Engineer: The target is a DUF721 domain-containing protein from Ignavibacteriota bacterium.

Target sequence: MSKTARVARRNRPQSRPEPIGAALHDLARQLGITKKLSQYSVLASWDQIVGDRIAKVTQADRIENGILFVKTATAPWRTELTMRRLEIIDKINGAVGKKIVKDIRFR

Starting antibody Fv, with heavy (HC) and light (LC) chains each numbered sequentially: VH: EVQLVESGPALVKPTQTLTLTCSFSGFSLSSSGDDVSWIRQPPGKALEWLALIDMNKYFSYITYSSSLKTRLTISKDTSKSQVVLTMTNMDPVDTATYYCAREDFKKNNDDIGLDLWGRGTLVTVSS VL: QPVLTQPPSASGTPGQRVTISCSGSSSSIEDYYISWYQQVPGTAPKLLIYGDNKRPSGVPDRFSGSKSATSASLAISGLQSEDEADYYCAAYDEATLFITVFGGGTKLTVL

Backbone model:
């Protein structure tokens, strides 16, 4: 009776144990990268979401703590877009498929 | 061939609501930069701009003539290549030829006028 | 929004140069984009000039536009009988929400 020396097929999951603190640190870093990529997706989509007329007079700058900061060319545009910000928030989050933007600050 | 065609009733009674449709062919309404205005012209009188809607897929920029804003509603259906204008509480002074017109607006090309016009549709408001 | 004033009429003979003015009644038009439209009676308007002085494809170069701080002008050189039409200036200002305003129109007669 001979058995196959090919039992080594079970080779895979030789994971090294990690300290709990190191695993939490790696998860936190990955979540931080994913959050930054999602925020970049919002900034990159601004022109497409708001259209060429609004995109010409605005510039999406950054997101901090769920607040999207948008520069506007004039005070009338800042006022108009501020009045419409809830609809714009819904369209942004709908377009990116996640609730990333909680508020917009037009400046 | 690129075309705009207005359609709607030729006759409306005072106080009724007018609904006009602008239909498009020969270009895509789903692309950014194809904006639509409505303009009217009473017989023998000047052109009067009424409303604008952009053809953006997500957020639609809309603006109205300040004097008529409370009576106007503009909307779009990009799947049908249509823009709809509604004007409430019609009066004989609203008798005019109504036009839809396009502006091919792009973020980096900001000085194009209304470069494509429909033939117009006469709407008479008669008591 | 500006009020755009045009003379109600203008005239010329074939071959002449005519100009049609468009002025802001109480404010500078320097910050507005000016366009011009031709309307042959019984037809829809047609874009002649955009961006103050640019011609769309298909518009003859005898049509030209200019703008100063307070007024804009449409010039038609080599006047022809088919130039008999109504002419409208229009202004819009992207800084204030892209609202368009038309002038009162000028009826051009070719004698």
């Amino acid at each position: 009776m001979s058995k196959t020396a090919r039992v080594a097929r079970r080779n895979r999951p030789q994971s090294r144990p990690e300290p709990i603190g190191a695993a939490l640190h790696d998860l936190a870093r990955q979540l931080g990268i994913t959050k930054k990529l999602s925020q970049y997706s919002v900034l990159a989509s601004w022109d497409q979401i708001v259209g060429d007329r609004i995109a010409k007079v605005t510039q999406a700058d950054r997101i901090e703590n769920g607040i999207l900061f948008v520069k506007t060319a004039t005070a009338p545009w800042r006022t108009e877009l501020t009045m419409r910000r809830l609809e714009i928030i819904d369209k942004i989050n709908g377009a990116v498929g996640k609730k990333i933007v909680k508020d917009i600050r037009f400046r | 061939e690129v075309q705009l065609v207005e359609s709607g009733p030729a006759l409306v009674k005072p106080t009724q609501t007018l609904t006009l449709t602008c239909s498009f062919s020969g270009f895509s309404l789903s692309s950014s930069g194809d904006d639509v205005s409505w303009i009217r012209q009473p017989p023998g009188k000047a052109l009067e701009w009424l409303a604008l809607i952009d053809m953006n897929k997500y957020f639609s920029y809309i603006t109205y003539s300040s004097s008529l804003k409370t009576r106007l509603t503009i909307s779009k259906d990009t799947s049908k290549s249509q823009v709809v204008l509604t004007m409430t509480n019609m009066d004989p002074v609203d008798t005019a030829t109504y036009y839809c017109a396009r502006e091919d607006f792009k973020k980096n090309n900001d000085d194009i006028g209304l470069d494509l016009w429909g033939r117009g549709t006469l709407v008479t408001v008669s008591s | 929004q500006p009020v755009l004033t045009q003379p109600p009429s203008a005239s010329g003979t074939p071959g002449q140069r005519v100009t049609i003015s468009c002025s802001g009644s109480s404010s500078s038009i320097e910050d507005y984009y000016i366009s011009w439209y031709q309307q042959v009676p019984g037809t829809a308007p047609k874009l002649l000039i955009y961006g103050d002085n640019k011609r769309p494809s298909g518009v003859p170069d005898r049509f030209s536009g200019s703008k100063s701080a307070t007024s804009a002008s449409l010039a038609i050189s080599g006047l022809q009988s088919e130039d008999e039409a109504d002419y409208y200036c229009a202004a819009y200002d992207e800084a204030t929400l892209f609202i368009t305003v038309f002038g009162g129109g000028t009826k051009l007669t070719v004698l």

Analyst: All structures and binding outcomes here are computed, not measured.

Engineer: The first variant is HC D35I + HC F105G + HC K107Y + LC L97F. HC D35 and K107 form salt bridges with target R53 and D47, HC F105 lies against target D52, R53 and K56, and LC L97 against target W77 and E80. Would this help or hurt?

Analyst: Hurt, badly, in the prediction, and no reliable pose emerges. Removing two charge pairs and an aromatic ring together probably costs too much.

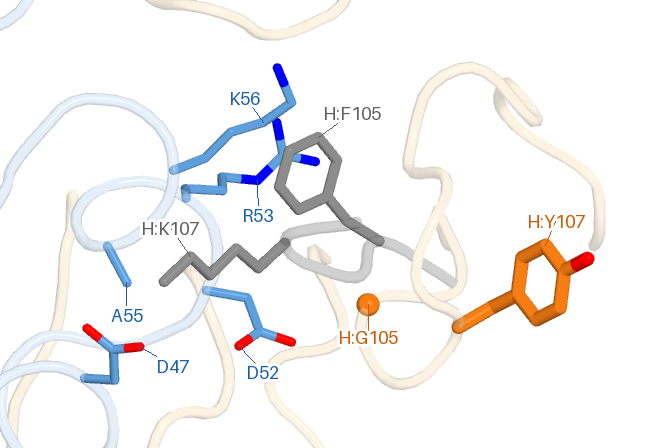
HC K107Y and F105G overlaid on the earlier pose near target D47, D52, R53, A55 and K56, with old side chains gray, new ones orange and target residues blue. The close-ups each come from a single predicted structure, whose polar contacts are dashed; the text goes by what most predictions agree on, which may be fewer bonds.

Engineer: Does LC A95S hurt binding? The alanine only grazes target T74, P76 and W77.

Analyst: No, it's predicted to help, and becomes the running best. The serine makes no lasting contact, but HC F59 now reaches target K91 and LC E94 reaches target V57, so the benefit may be indirect.

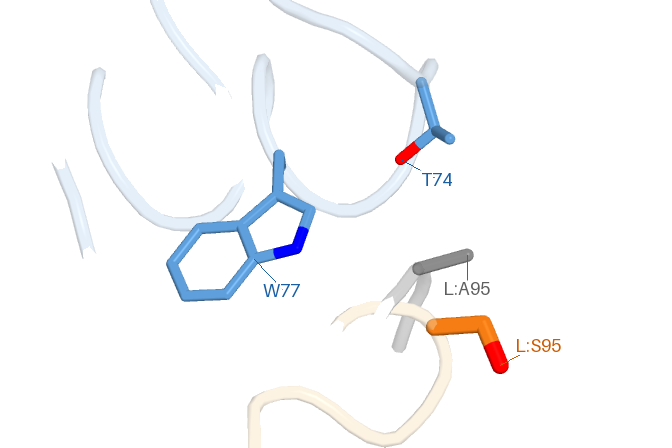
LC A95S beside target T74 and W77.

Engineer: Is HC S60T + LC Y32Q + LC Y33I + LC E94L neutral? LC E94 pairs with target K56, touches V57 and makes a backbone hydrogen bond to W77. LC Y33 brushes target K56, and the other two have no stable contact.

Analyst: No, it's predicted to be very detrimental. The pose moves, putting HC T60 against target R62 and I63 and LC L94 faintly against target K98. Losing the salt bridge may help unseat the binder.

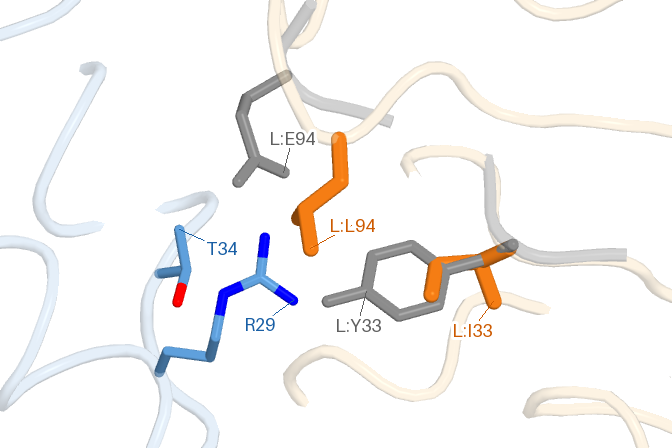
LC E94L and Y33I near target R29 and T34, with the old binder overlaid on the new pose.

Engineer: Would LC T96Y help or hurt? The threonine has no regular partner on the target.

Analyst: Neither, really, by prediction, so the running best stands. The tyrosine rests on target P76 and LC S95 gains a backbone hydrogen bond to target T74, but LC E94 loses target V57. The changes may offset each other.

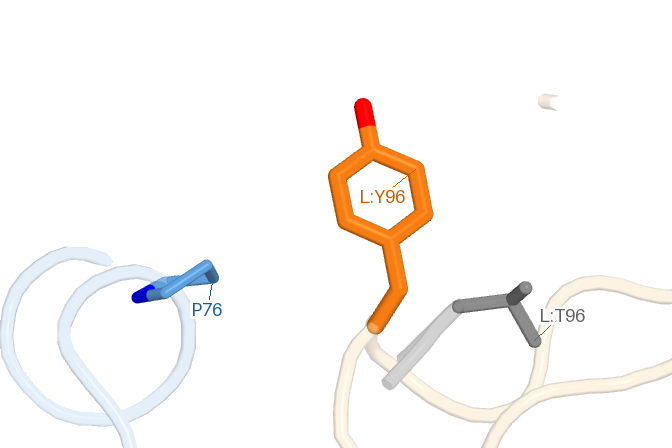
LC T96Y beside target P76.

Engineer: Does HC S31I + HC F59L + HC Y61D + LC Y33D hurt? HC F59 shares a backbone hydrogen bond with target I49 and sits among V50, I54, R84, E87, I88 and K91. HC Y61 covers target R53, I54, W77 and R84. LC Y33 skims target K56, and HC S31 holds no contact.

Analyst: Yes, predicted binding falls sharply. HC L59 keeps the hydrogen bond but loses target I54 and K91, while HC D61 retains only target I54. This partly hydrophobic surface probably favors large rings over a leucine and a short acid.

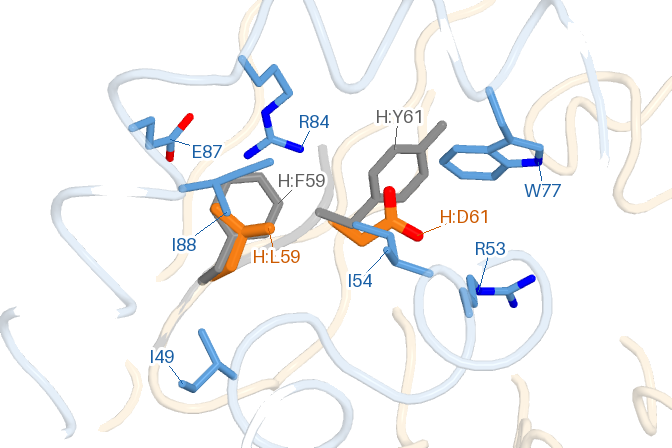
HC F59L and Y61D with target I49, R53, I54, W77, R84, E87 and I88.

Engineer: Is HC D54K + HC K106A + HC D110A neutral? HC D54 and K106 just graze target V50 and D52, respectively, and HC D110 forms a salt bridge with target K56.

Analyst: No, it's computed to be highly detrimental, with no dependable pose. Plausibly, target K56 misses its partner and the new lysine is unwelcome near target R53.

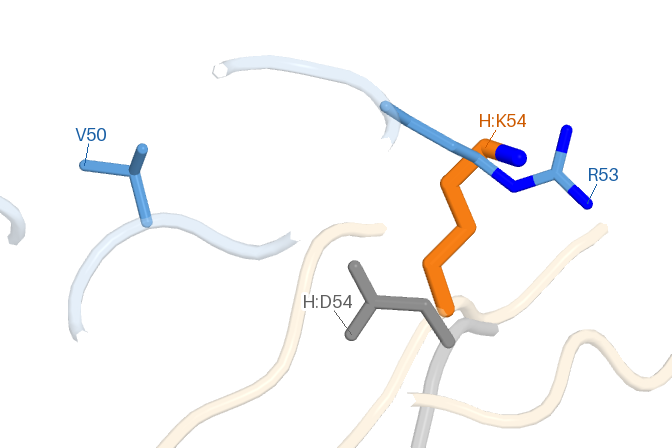
HC D54K overlaid on the earlier pose near target V50 and R53.

Engineer: Would HC S31T + HC Y61G + LC L97I help or hurt? HC S31 is free of the target, HC Y61 covers target R53, I54, W77 and R84, and LC L97 meets target W77 and E80.

Analyst: Hurt, by a wide predicted margin. LC I97 keeps those contacts and adds target P76, but HC G61 scarcely reaches target I54 and R84. The missing ring is the likeliest cause, despite new hydrogen bonds elsewhere.

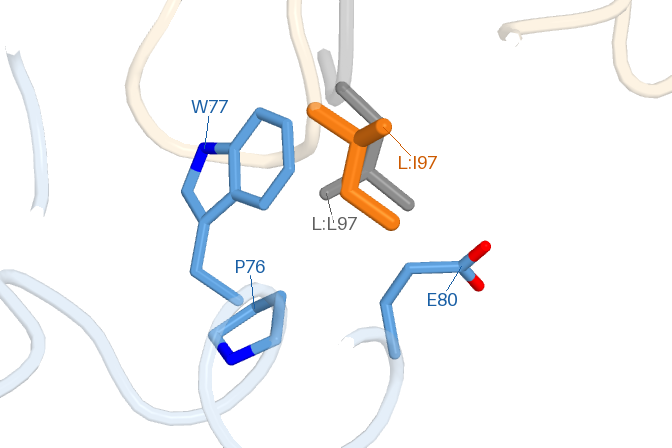
LC L97I with target P76, W77 and E80.

Engineer: Does HC N56G + HC D110N + LC E94L hurt? HC N56 hydrogen-bonds to the backbone of target I49 and touches G51. Both acids pair with target K56.

Analyst: Yes, it hurts predicted binding. HC G56 loses its contacts, HC N110 still touches target K56, and LC L94 keeps only the backbone bond to target W77. Both salt bridges to the lysine are gone, which likely contributes.

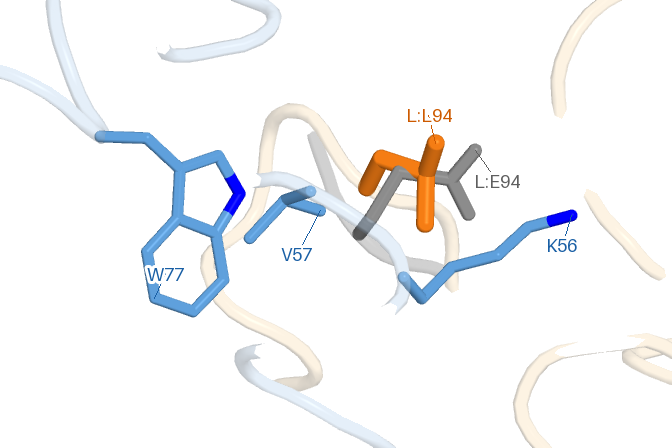
LC E94L with target K56, V57 and W77.

Engineer: Is HC G33S + HC D104V + LC D52N + LC Y92T neutral? None of these residues touches the target consistently.

Analyst: No, it's predicted to be beneficial, and becomes the running best. The replacements make no lasting contact either. HC K107 gains packing against target D47, LC S95 a backbone bond to target T74, and LC T96 contact with target P76, while HC Y61 loses target R84. The loops may settle better, but no single edit can be credited.

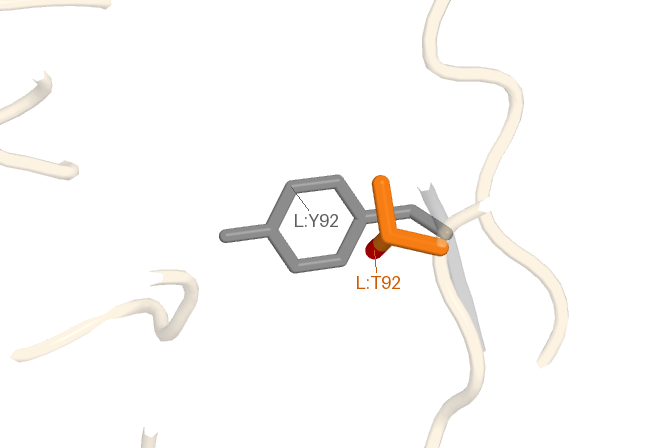
LC Y92T, with no target residue close enough to draw.

Engineer: Would HC S60T + HC N109T + HC L114F help or hurt? HC S60 brushes target R84, HC N109 brushes target K56, and HC L114 has no stable contact.

Analyst: Help, the prediction says, making this the running best. The edited positions touch the target much as before, and HC K107 loses a backbone hydrogen bond to target D52, so the contacts don't explain the gain.

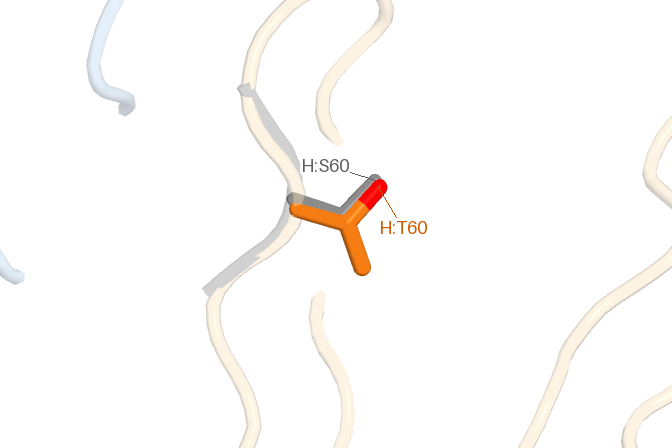
HC S60T, with no target residue near enough to show.

Engineer: Does HC D54I + HC F59L + HC K106N + LC L97M hurt? HC F59 bonds to the backbone of target I49 and lies against I54, R84, E87, I88 and K91. LC L97 meets target W77 and E80, while HC D54 and K106 graze target V50 and D52.

Analyst: Yes, modelled binding is weaker. HC L59 loses the backbone bond and touches only target I49, V50 and E87. HC I54 reaches target R53 as HC L52 loses it, HC N106 makes no lasting contact, and LC M97 keeps the leucine's partners. Again, leucine seems a poor substitute for the HC F59 ring.

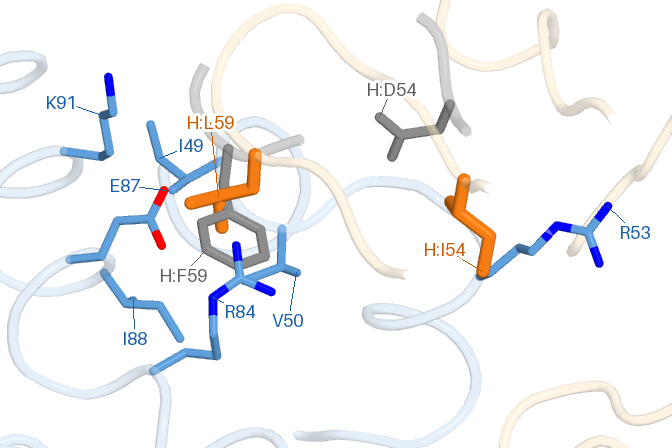
HC F59L and D54I with target I49, V50, R53, R84, E87, I88 and K91.

Engineer: Is LC Y32A neutral? The tyrosine has no consistent target contact.

Analyst: Yes, about neutral in the prediction, and it isn't carried forward. The alanine also stays clear, although LC E94 loses target V57. This ring appears dispensable, probably because it lies outside the interface.

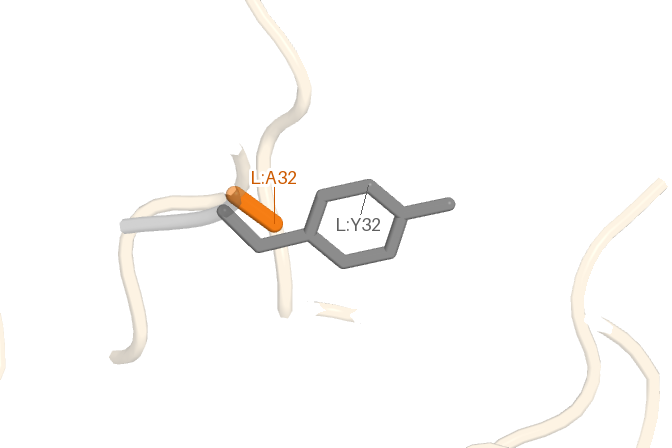
LC Y32A, with no target residue within drawing distance.

Engineer: Would HC L52F + HC N56Y + HC F59Y + HC F105E help or hurt? HC L52 rests on target R53, HC N56 and F59 both bond to the backbone of target I49, and HC F105 spans target D52, R53 and K56.

Analyst: Hurt, severely, as predicted, and no trustworthy pose remains. Three larger side chains may crowd CDR-H2, while the glutamate replaces a broad packing surface with a charge near target D52.

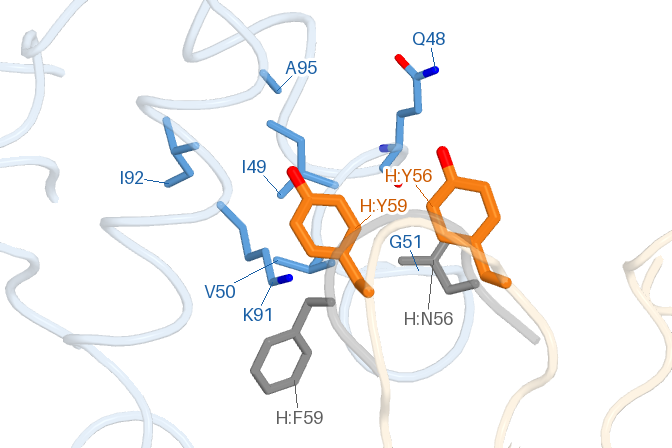
HC F59Y and N56Y overlaid on the earlier pose near target Q48, I49, V50, G51, K91, I92 and A95.

Engineer: Does HC D54I + HC Y58W + HC F105Y + LC S95Q hurt? HC D54 skims target V50, HC Y58 touches target Q48, I49 and A95, HC F105 spans target D52, R53 and K56, and LC S95 makes a backbone bond to target T74.

Analyst: Yes, predicted binding drops greatly. HC Y105 and LC Q95 keep their partners, and HC I54 meets target R53. However, HC W58 loses target Q48, and HC F59 loses target E87 and its backbone bond to target I49. The bulkier tryptophan or the isoleucine may displace CDR-H2.

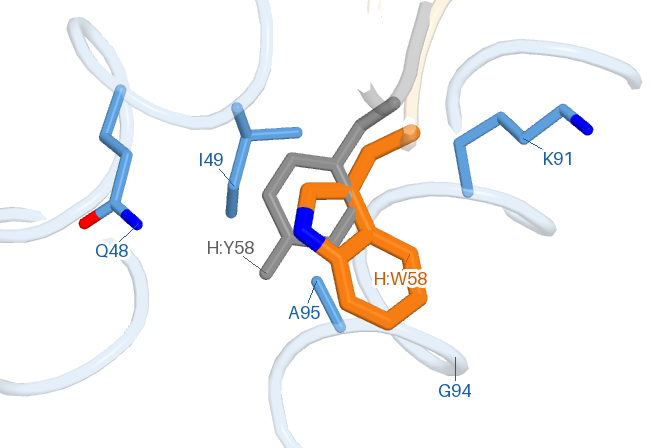
HC Y58W with target Q48, I49, K91, G94 and A95.

Engineer: Which design is best overall?

Analyst: The one carrying HC G33S + D104V + S60T + N109T + L114F and LC A95S + D52N + Y92T. Its predicted binding is far better than the start's, with a confidently modelled interface.

Final sequence: VH: EVQLVESGPALVKPTQTLTLTCSFSGFSLSSSSDDVSWIRQPPGKALEWLALIDMNKYFTYITYSSSLKTRLTISKDTSKSQVVLTMTNMDPVDTATYYCAREVFKKNTDDIGFDLWGRGTLVTVSS VL: QPVLTQPPSASGTPGQRVTISCSGSSSSIEDYYISWYQQVPGTAPKLLIYGNNKRPSGVPDRFSGSKSATSASLAISGLQSEDEADYYCAATDESTLFITVFGGGTKLTVL

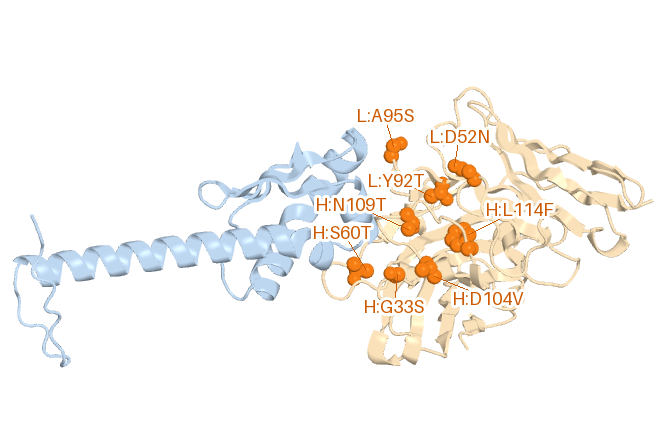
The final complex, with the target pale blue, the binder pale orange and side chains that differ from the start as orange spheres.

Engineer: What does this target want from a binder?

Analyst: The predictions favor complementary charges: HC D35 and E103 for target R53, HC D110 and LC E94 for target K56, and HC K107 for target D47. They favor aromatic rings at HC Y58, F59, Y61 and F105 and at LC F98, covering target I49, I54, I88, W77 and the long R53 and K56 side chains. Leucines at HC 52 and LC 97 add packing, while HC N56 and F59 hydrogen-bond to the backbone of target I49.

Avoid neutralizing those charges, shrinking those rings or crowding CDR-H2, though these warnings rest on combined edits. The predicted gains all come from positions with little or no direct contact, leaving that core intact.